User: The target is a bacterial HTH arsR-type domain-containing protein.

Target sequence: MSNCSYVVGGIMEDNKLESCNCTIIHKDVVEKVRESIPDEEKLYDLADLFKAFSDSTRIKILCALFQDELCVCDLAALLNMTQSAISHQLRVLKSNRLVKFRRDGKVIYYSLADDHIKHIFNEGFKHIIE

Starting minibinder: SERVNMILMLFYAYFRENPEALAEAKRIAQDPGLSDEEKVRRLRAALAKEFARRAEENGGDPALLKLAEKFAQQ

Backbone model:
């Protein structure tokens, strides 16, 4: 229920406000919000997506792929890292569906999984530069 | 525009150590007298120049030269 027994007290009307932690509950608002919350699995998936972005090396890899696909060798040269280290990061990005690849003979080319990734970057960039 | 921001992000990601290049990129991106197409064209040219300079500093690194050419073609 919303108000605790203090609400009955006559002396201090304002002490009934949120005097307590959560003794006042707007049930209709809470129920409406509860119905609109995405299911828990989708929320965990979204959280995992943002974790994949929270690394400077992975951000640099994604930025490099904005214009066109690149092979592991080119990414390694661009970031001044070993191909092994780049491949590890690409596996993380691929498992989170941020990149895709294609084979051309013995060379593997990586690209952004879809255009949503550019849009996410653009909105994030706008937020930080205002 | 999104296209302008995508190129500007490359300056932040790869050429942060060159504050003059970053400042010039920001000036181009913020110039009210330039259309988005002109901003993109100038930013791509500036980026190609920076990748070419880095390639030269690294013994003509083929990957960096390829990137410089890619951005110069537009």
């Amino acid at each position: 229920m919303s108000n605790c027994s203090y609400v009955v007290g006559g002396i201090m009307e304002d002490n009934k406000l949120e005097s307590c932690n959560c003794t006042i509950i707007h049930k209709d608002v809470v129920e409406k919000v509860r119905e609109s919350i995405p299911d828990e699995e989708k929320l965990y998936d979204l959280a995992d997506l943002f974790k994949a972005f929270s690394d400077s090396t992975r951000i640099k890899i994604l930025c490099a792929l904005f214009q066109d696909e690149l092979c592991v060798c080119d990414l390694a040269a661009l970031l001044n890292m070993t191909q092994s280290a780049i491949s590890h990061q690409l596996r993380v990005l691929k498992s989170n569906r941020l990149v895709k690849f294609r084979r051309d003979g013995k060379v593997i080319y990586y690209s952004l999984a879809d255009d949503h990734i550019k849009h996410i970057f653009n909105e994030g960039f706008k937020h930080i530069i205002e | 525009s999104e296209r302008v921001n995508m190129i500007l992000m490359l300056f932040y990601a790869y050429f942060r150590e060159n504050p003059e290049a970053l400042a010039e990129a920001k000036r181009i991106a913020q110039d009210p007298g330039l259309s988005d197409e002109e901003k993109v064209r100038r930013l791509r040219a500036a980026l190609a120049k920076e990748f070419a300079r880095r390639a030269e500093e690294n013994g003509g690194d083929p990957a960096l030269l390829k990137l410089a050419e890619k951005f110069a073609q537009q």

All structures and binding outcomes here are computed predictions, not measurements.

Is the binder's p.Lys70Arg mutant a weaker or stronger partner for the target?

Reply: Apparently neither, by prediction. Arg70 keeps lysine's salt bridge to target Asp68 and adds a hydrogen bond to the target's Glu69 backbone, without evident benefit. Lys70 stays.

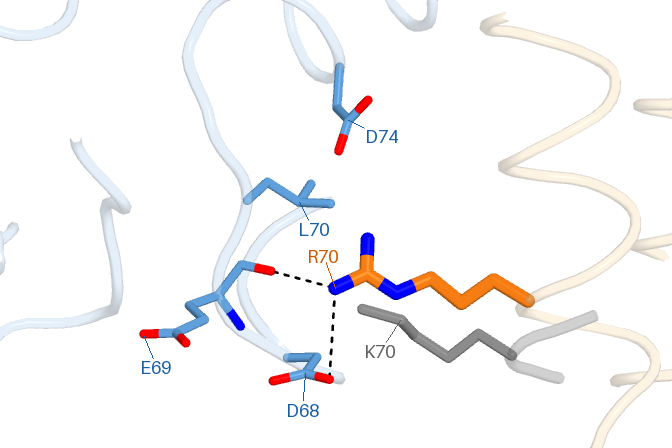
Close-up of p.Lys70Arg near target Asp68 and Glu69, with the old side chain gray, the new one orange and target residues blue. Each close-up shows one of several predicted models, with close polar atoms joined by dashes; the text counts only contacts that most of the models share.

User: What is the expected outcome of p.Tyr14Gln + p.Glu37Asp?

Reply: Likely impaired binding. Binder Tyr14 lies against target Lys60, Leu78 and Leu79 and hydrogen-bonds to the Lys60 backbone, whereas glutamine reaches only Leu78. Position 37 has no steady contact either way, so losing the ring probably explains the drop.

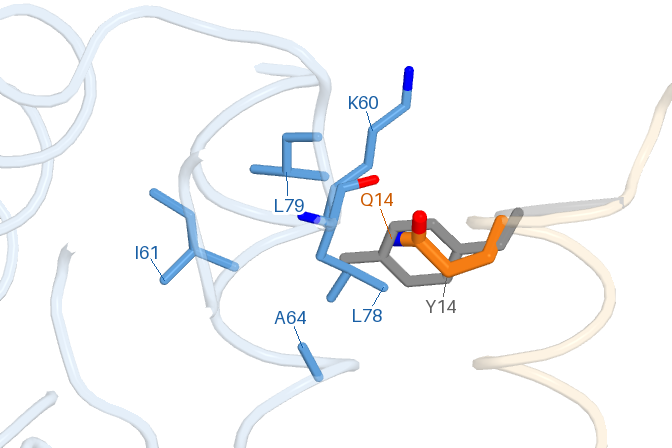
p.Tyr14Gln near target Lys60, Leu78 and Leu79.

User: Is p.Tyr14Met + p.Lys70His neutral for binding?

Reply: No, it is predicted to be highly detrimental. Both the binder's ring at 14 and its salt-bridging lysine are gone, but the mutant cannot be placed reliably on the target, so there are no new contacts to interpret.

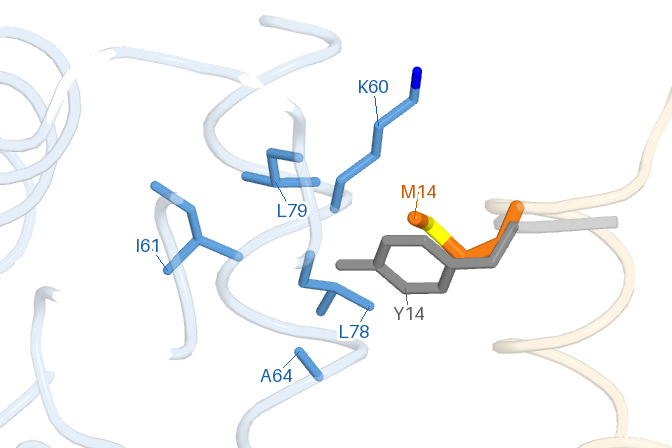
p.Tyr14Met near target Lys60, Leu78 and Leu79.

User: Does p.Met9Tyr leave affinity intact?

Reply: No, predicted affinity drops sharply. Binder Met9, in helix 1, nestles among target Phe66, Phe121 and Phe125. Tyrosine gives no dependable binding arrangement; perhaps its rigid ring cannot fit where flexible methionine does.

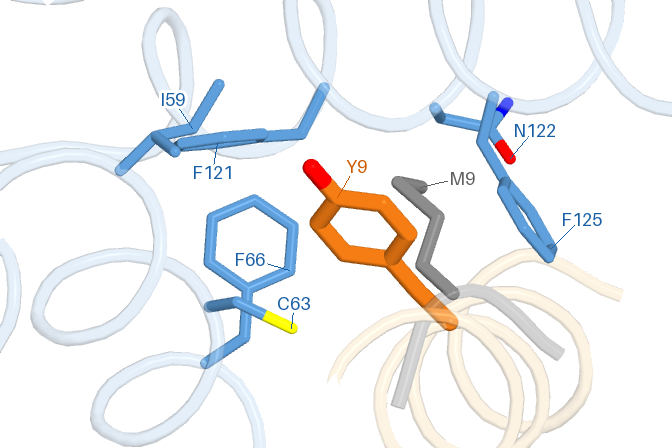
p.Met9Tyr near target Phe66, Phe121 and Phe125.

User: Is p.Tyr14Phe + p.Ala63Gln a weaker or stronger partner?

Reply: Stronger, the prediction suggests. Binder Phe14 gives up tyrosine's hydrogen bond but keeps its packing and adds target Ala64. In helix 4, binder residue 63 trades target Asp74 for Cys73 and Ala77, and binder Ala13 now meets target Cys63. Either change could be responsible, and both enter the best design so far.

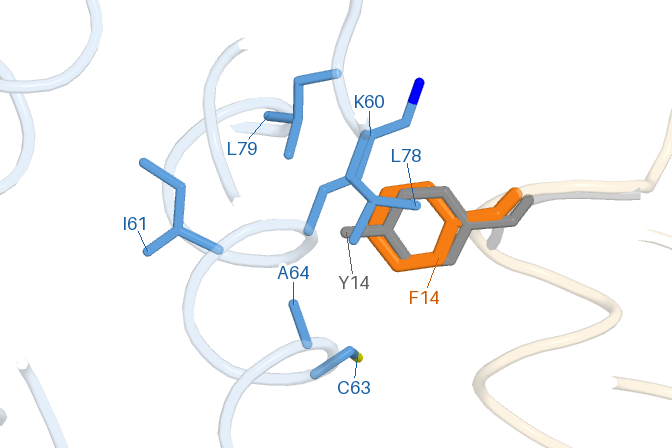
p.Tyr14Phe near target Lys60, Ala64, Leu78 and Leu79.

User: How should p.Asn5Trp + p.Met6Trp compare with that design?

Reply: Binding is expected to be greatly impaired. Binder Trp5 lies along target Phe125, Lys126 and Ile129 but loses asparagine's hydrogen bond to Asn122. Binder Trp6 keeps target Phe66, trading Lys118 and Asn122 for Gln67. Binder Glu2 also loses its hydrogen bond to target His119, suggesting that the bulky rings displace helix 1.

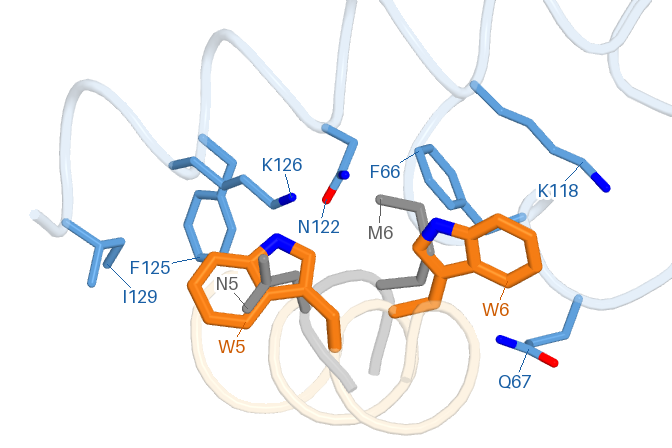
p.Asn5Trp + p.Met6Trp near target Phe66, Asn122 and Phe125.

User: Is p.Ala25Gly a neutral change?

Reply: Yes, neutral as modelled. Neither residue makes steady target contact from this spot in helix 2. Ala25 stays.

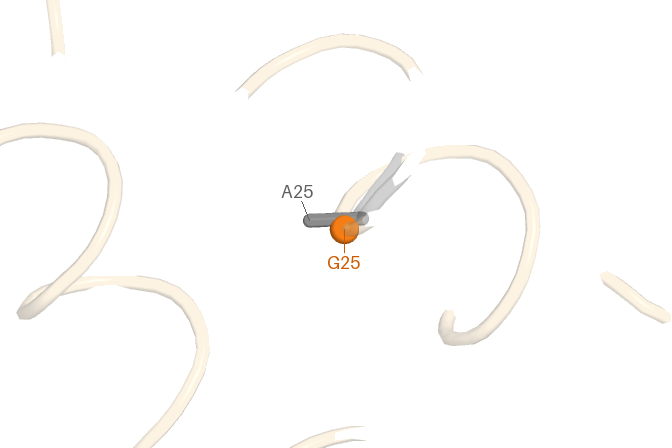
p.Ala25Gly, with no target residue close enough to draw.

User: Does p.Met9Leu + p.Lys66Arg preserve affinity?

Reply: Yes, computed affinity is intact. Binder Leu9 touches the same target phenylalanines as methionine, and binder Arg66 retains the salt bridge to target Asp74. Both conserve the chemistry, but neither is carried forward.

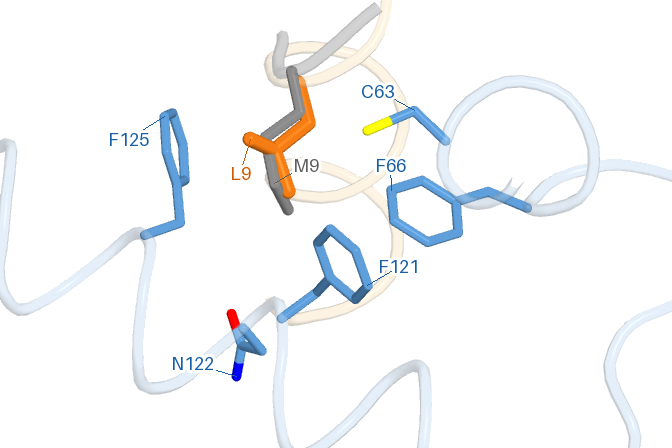
p.Met9Leu near target Phe66, Phe121 and Phe125.

User: Does p.Leu67Met make a weaker or stronger partner?

Reply: Neither, according to the prediction. Binder residue 67 shifts from target Leu78 to Leu70, exchanging hydrophobic partners, while binder Gln63 picks up target Asp74. Leu67 stays.

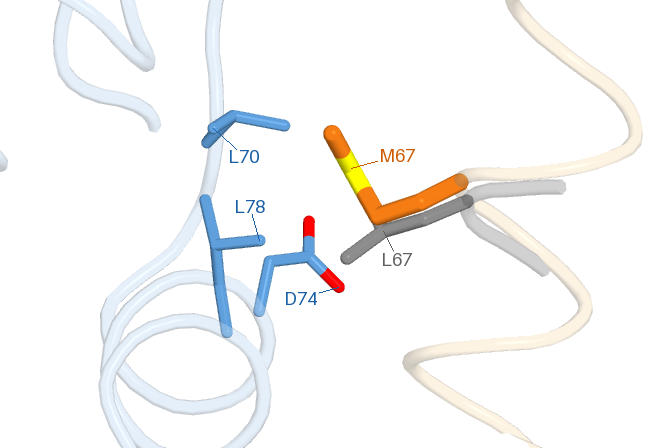
p.Leu67Met near target Leu70, Asp74 and Leu78.

User: Report the expected outcome of p.Leu67Met + p.Lys70Leu.

Reply: Likely impaired relative to the best design so far. Met67 shifts as before, while binder Leu70 only grazes target Asp68. Since p.Leu67Met alone is neutral, the lost salt bridge is the probable cause.

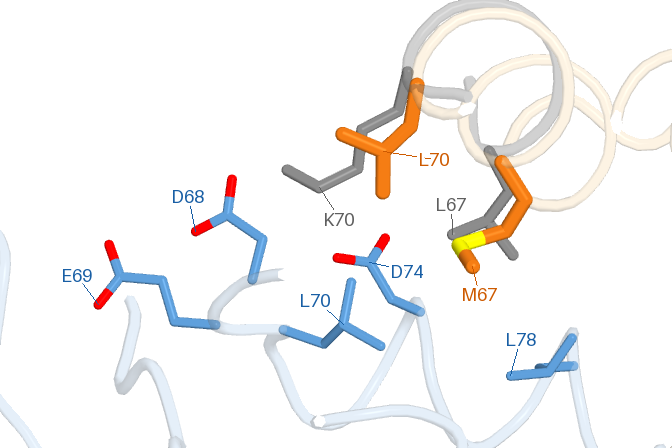
p.Leu67Met + p.Lys70Leu near target Asp68, Leu70 and Leu78.

User: Is p.Leu64Tyr neutral?

Reply: No, it is predicted to be detrimental. Binder Tyr64 still touches target Ala77 and even adds a hydrogen bond to its backbone, so the contacts do not explain the decline.

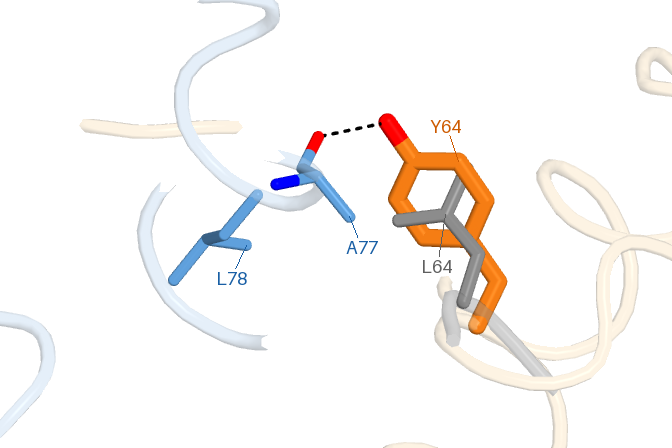
p.Leu64Tyr near target Ala77 and Leu78.

User: Does p.Phe14Ser + p.Lys66Tyr leave affinity intact?

Reply: No, modelled affinity drops. Binder Ser14 replaces the ring's broad packing with a hydrogen bond to the target's Leu78 backbone, and binder Tyr66 loses the salt bridge to target Asp74. The hydrogen bond from binder Arg44 to target Gln67 also disappears. Either change could contribute.

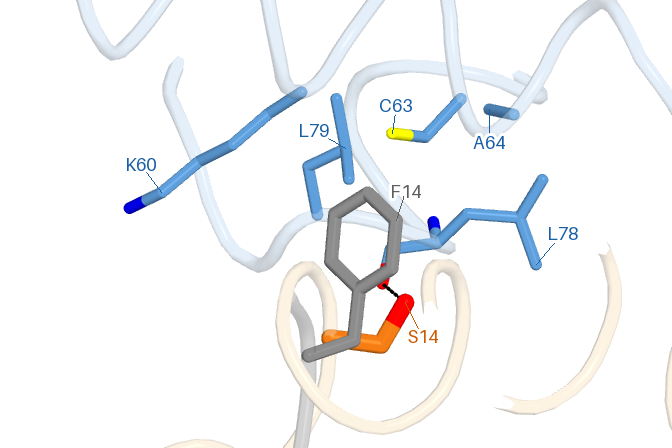
p.Phe14Ser near target Lys60, Ala64, Leu78 and Leu79.

User: Is p.Phe14Ile + p.Gln63Ile weaker or stronger?

Reply: Apparently neither, as computed. Binder Ile14 retains only target Leu78, while binder Ile63 keeps target Cys73 and Ala77. Nearby, binder Met9, Leu10 and Ala13 find new contacts with target Cys63, Ala64 and Lys60, respectively, which may offset the lost ring. Neither change is kept.

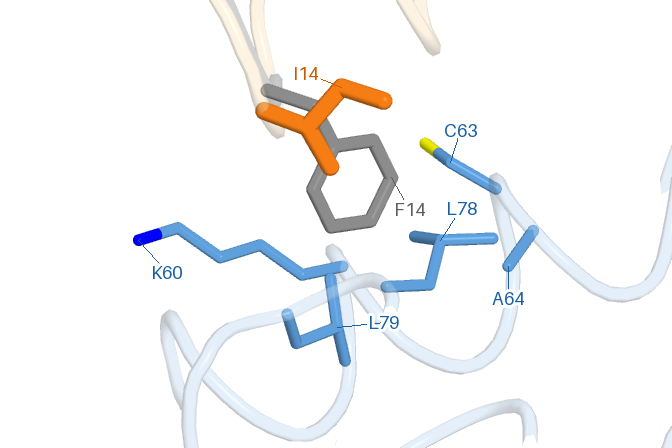
p.Phe14Ile near target Lys60, Ala64 and Leu78.

User: What is expected of p.Ala13Val + p.Lys70Ala?

Reply: Binding is likely to be severely impaired. Binder Val13 keeps target Cys63 and adds Lys60, but binder Ala70 loses target Asp68. The missing charge probably hurts again, though valine may share the blame.

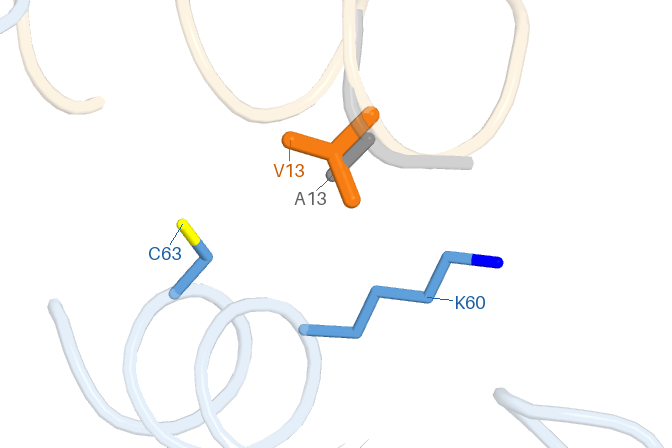
p.Ala13Val near target Lys60 and Cys63.

User: Is p.Asp61Ser + p.Phe71Tyr neutral for binding?

Reply: No, it is predicted to be beneficial. Binder loop residue 61 still only brushes target Ala77, and the binder's ring at 71 still rests on target Gln67. The gain may be indirect, as binder Gln63 adds target Asp74 and binder Leu64 adds target Leu78. Neither change can be credited alone; both join the best design so far.

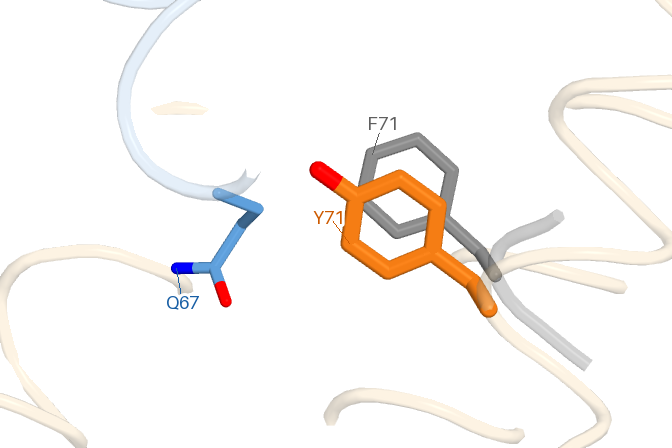
p.Phe71Tyr near target Gln67.

User: Does p.Gln63Val + p.Lys70Tyr preserve affinity?

Reply: No, predicted affinity falls steeply. Binder Val63 loses target Cys73. Binder Tyr70 touches target Gln67 and Asp68 and hydrogen-bonds to the Gln67 backbone, but forms no salt bridge. Binder Met6 and Arg44 lose contacts too. This fits a need for positive charge at 70, without ruling out harm from valine.

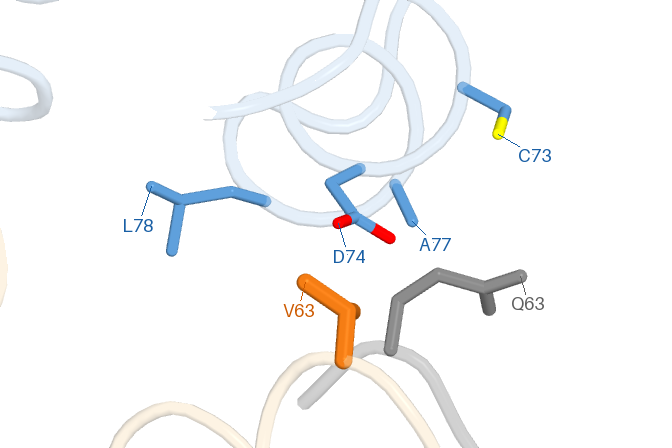
p.Gln63Val near target Cys73, Asp74 and Ala77.

User: Is the p.Leu10Ile mutant a weaker or stronger partner?

Reply: Stronger, it appears from the prediction. Binder residue 10 moves its contact from target Cys63 to Phe66. Branching nearer the backbone may let isoleucine fit that aromatic surface better. This becomes the best design so far.

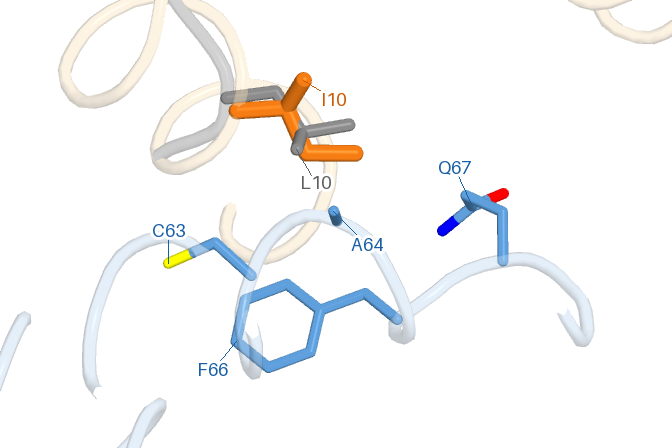
p.Leu10Ile near target Cys63 and Phe66.

User: Report the expected outcome of p.Gln63Ala + p.Tyr71Phe.

Reply: Likely impaired. Both changes restore starting residues. Binder Ala63 keeps target Asp74 but loses Cys73 and Ala77, and binder Leu64 also leaves Ala77. Binder Phe71 still meets target Gln67, so reduced packing around 63 is a plausible cause, though the missing hydroxyl may matter.

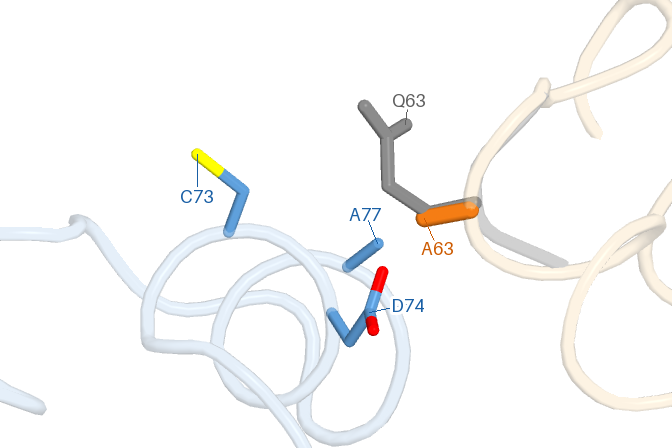
p.Gln63Ala near target Cys73, Asp74 and Ala77.

User: Which design is best overall?

Reply: The one carrying p.Leu10Ile + p.Tyr14Phe + p.Asp61Ser + p.Ala63Gln + p.Phe71Tyr. It is predicted to bind far better than the start, with a confidently modelled interface.

Final sequence: SERVNMILMIFYAFFRENPEALAEAKRIAQDPGLSDEEKVRRLRAALAKEFARRAEENGGSPQLLKLAEKYAQQ

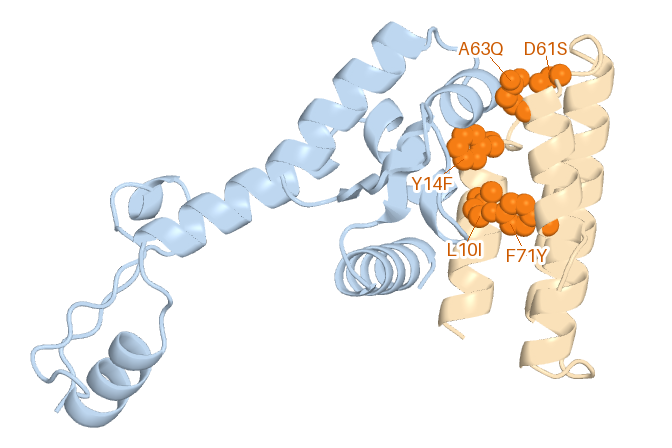
The final complex, with the target pale blue, the binder pale orange and side chains that differ from the start as orange spheres.

User: What does this target want from a binder?

Reply: The predictions favor a largely hydrophobic face on binder helix 1: methionine at 6, methionine or leucine at 9 and isoleucine at 10, against the target patch formed by Phe66, Phe121 and Phe125. Binder Glu2 and Asn5 border it with hydrogen bonds to target His119 and Asn122. At binder position 14, phenylalanine suits the surface around target Leu78, and isoleucine appears tolerated.

On binder helix 4, they favor lysine or arginine at 66 and 70, facing target Asp74 and Asp68, supported by binder Gln63, Leu64, Tyr71 and leucine or methionine at 67. The advantages of binder Phe14, Ser61, Gln63 and Tyr71 are seen only in pairs.

They disfavor tyrosine at binder positions 9 or 64, tryptophans at 5 and 6 together, and loss of the positive charge at 70. Glutamine, serine and methionine at 14 also look risky, though each comes with another change.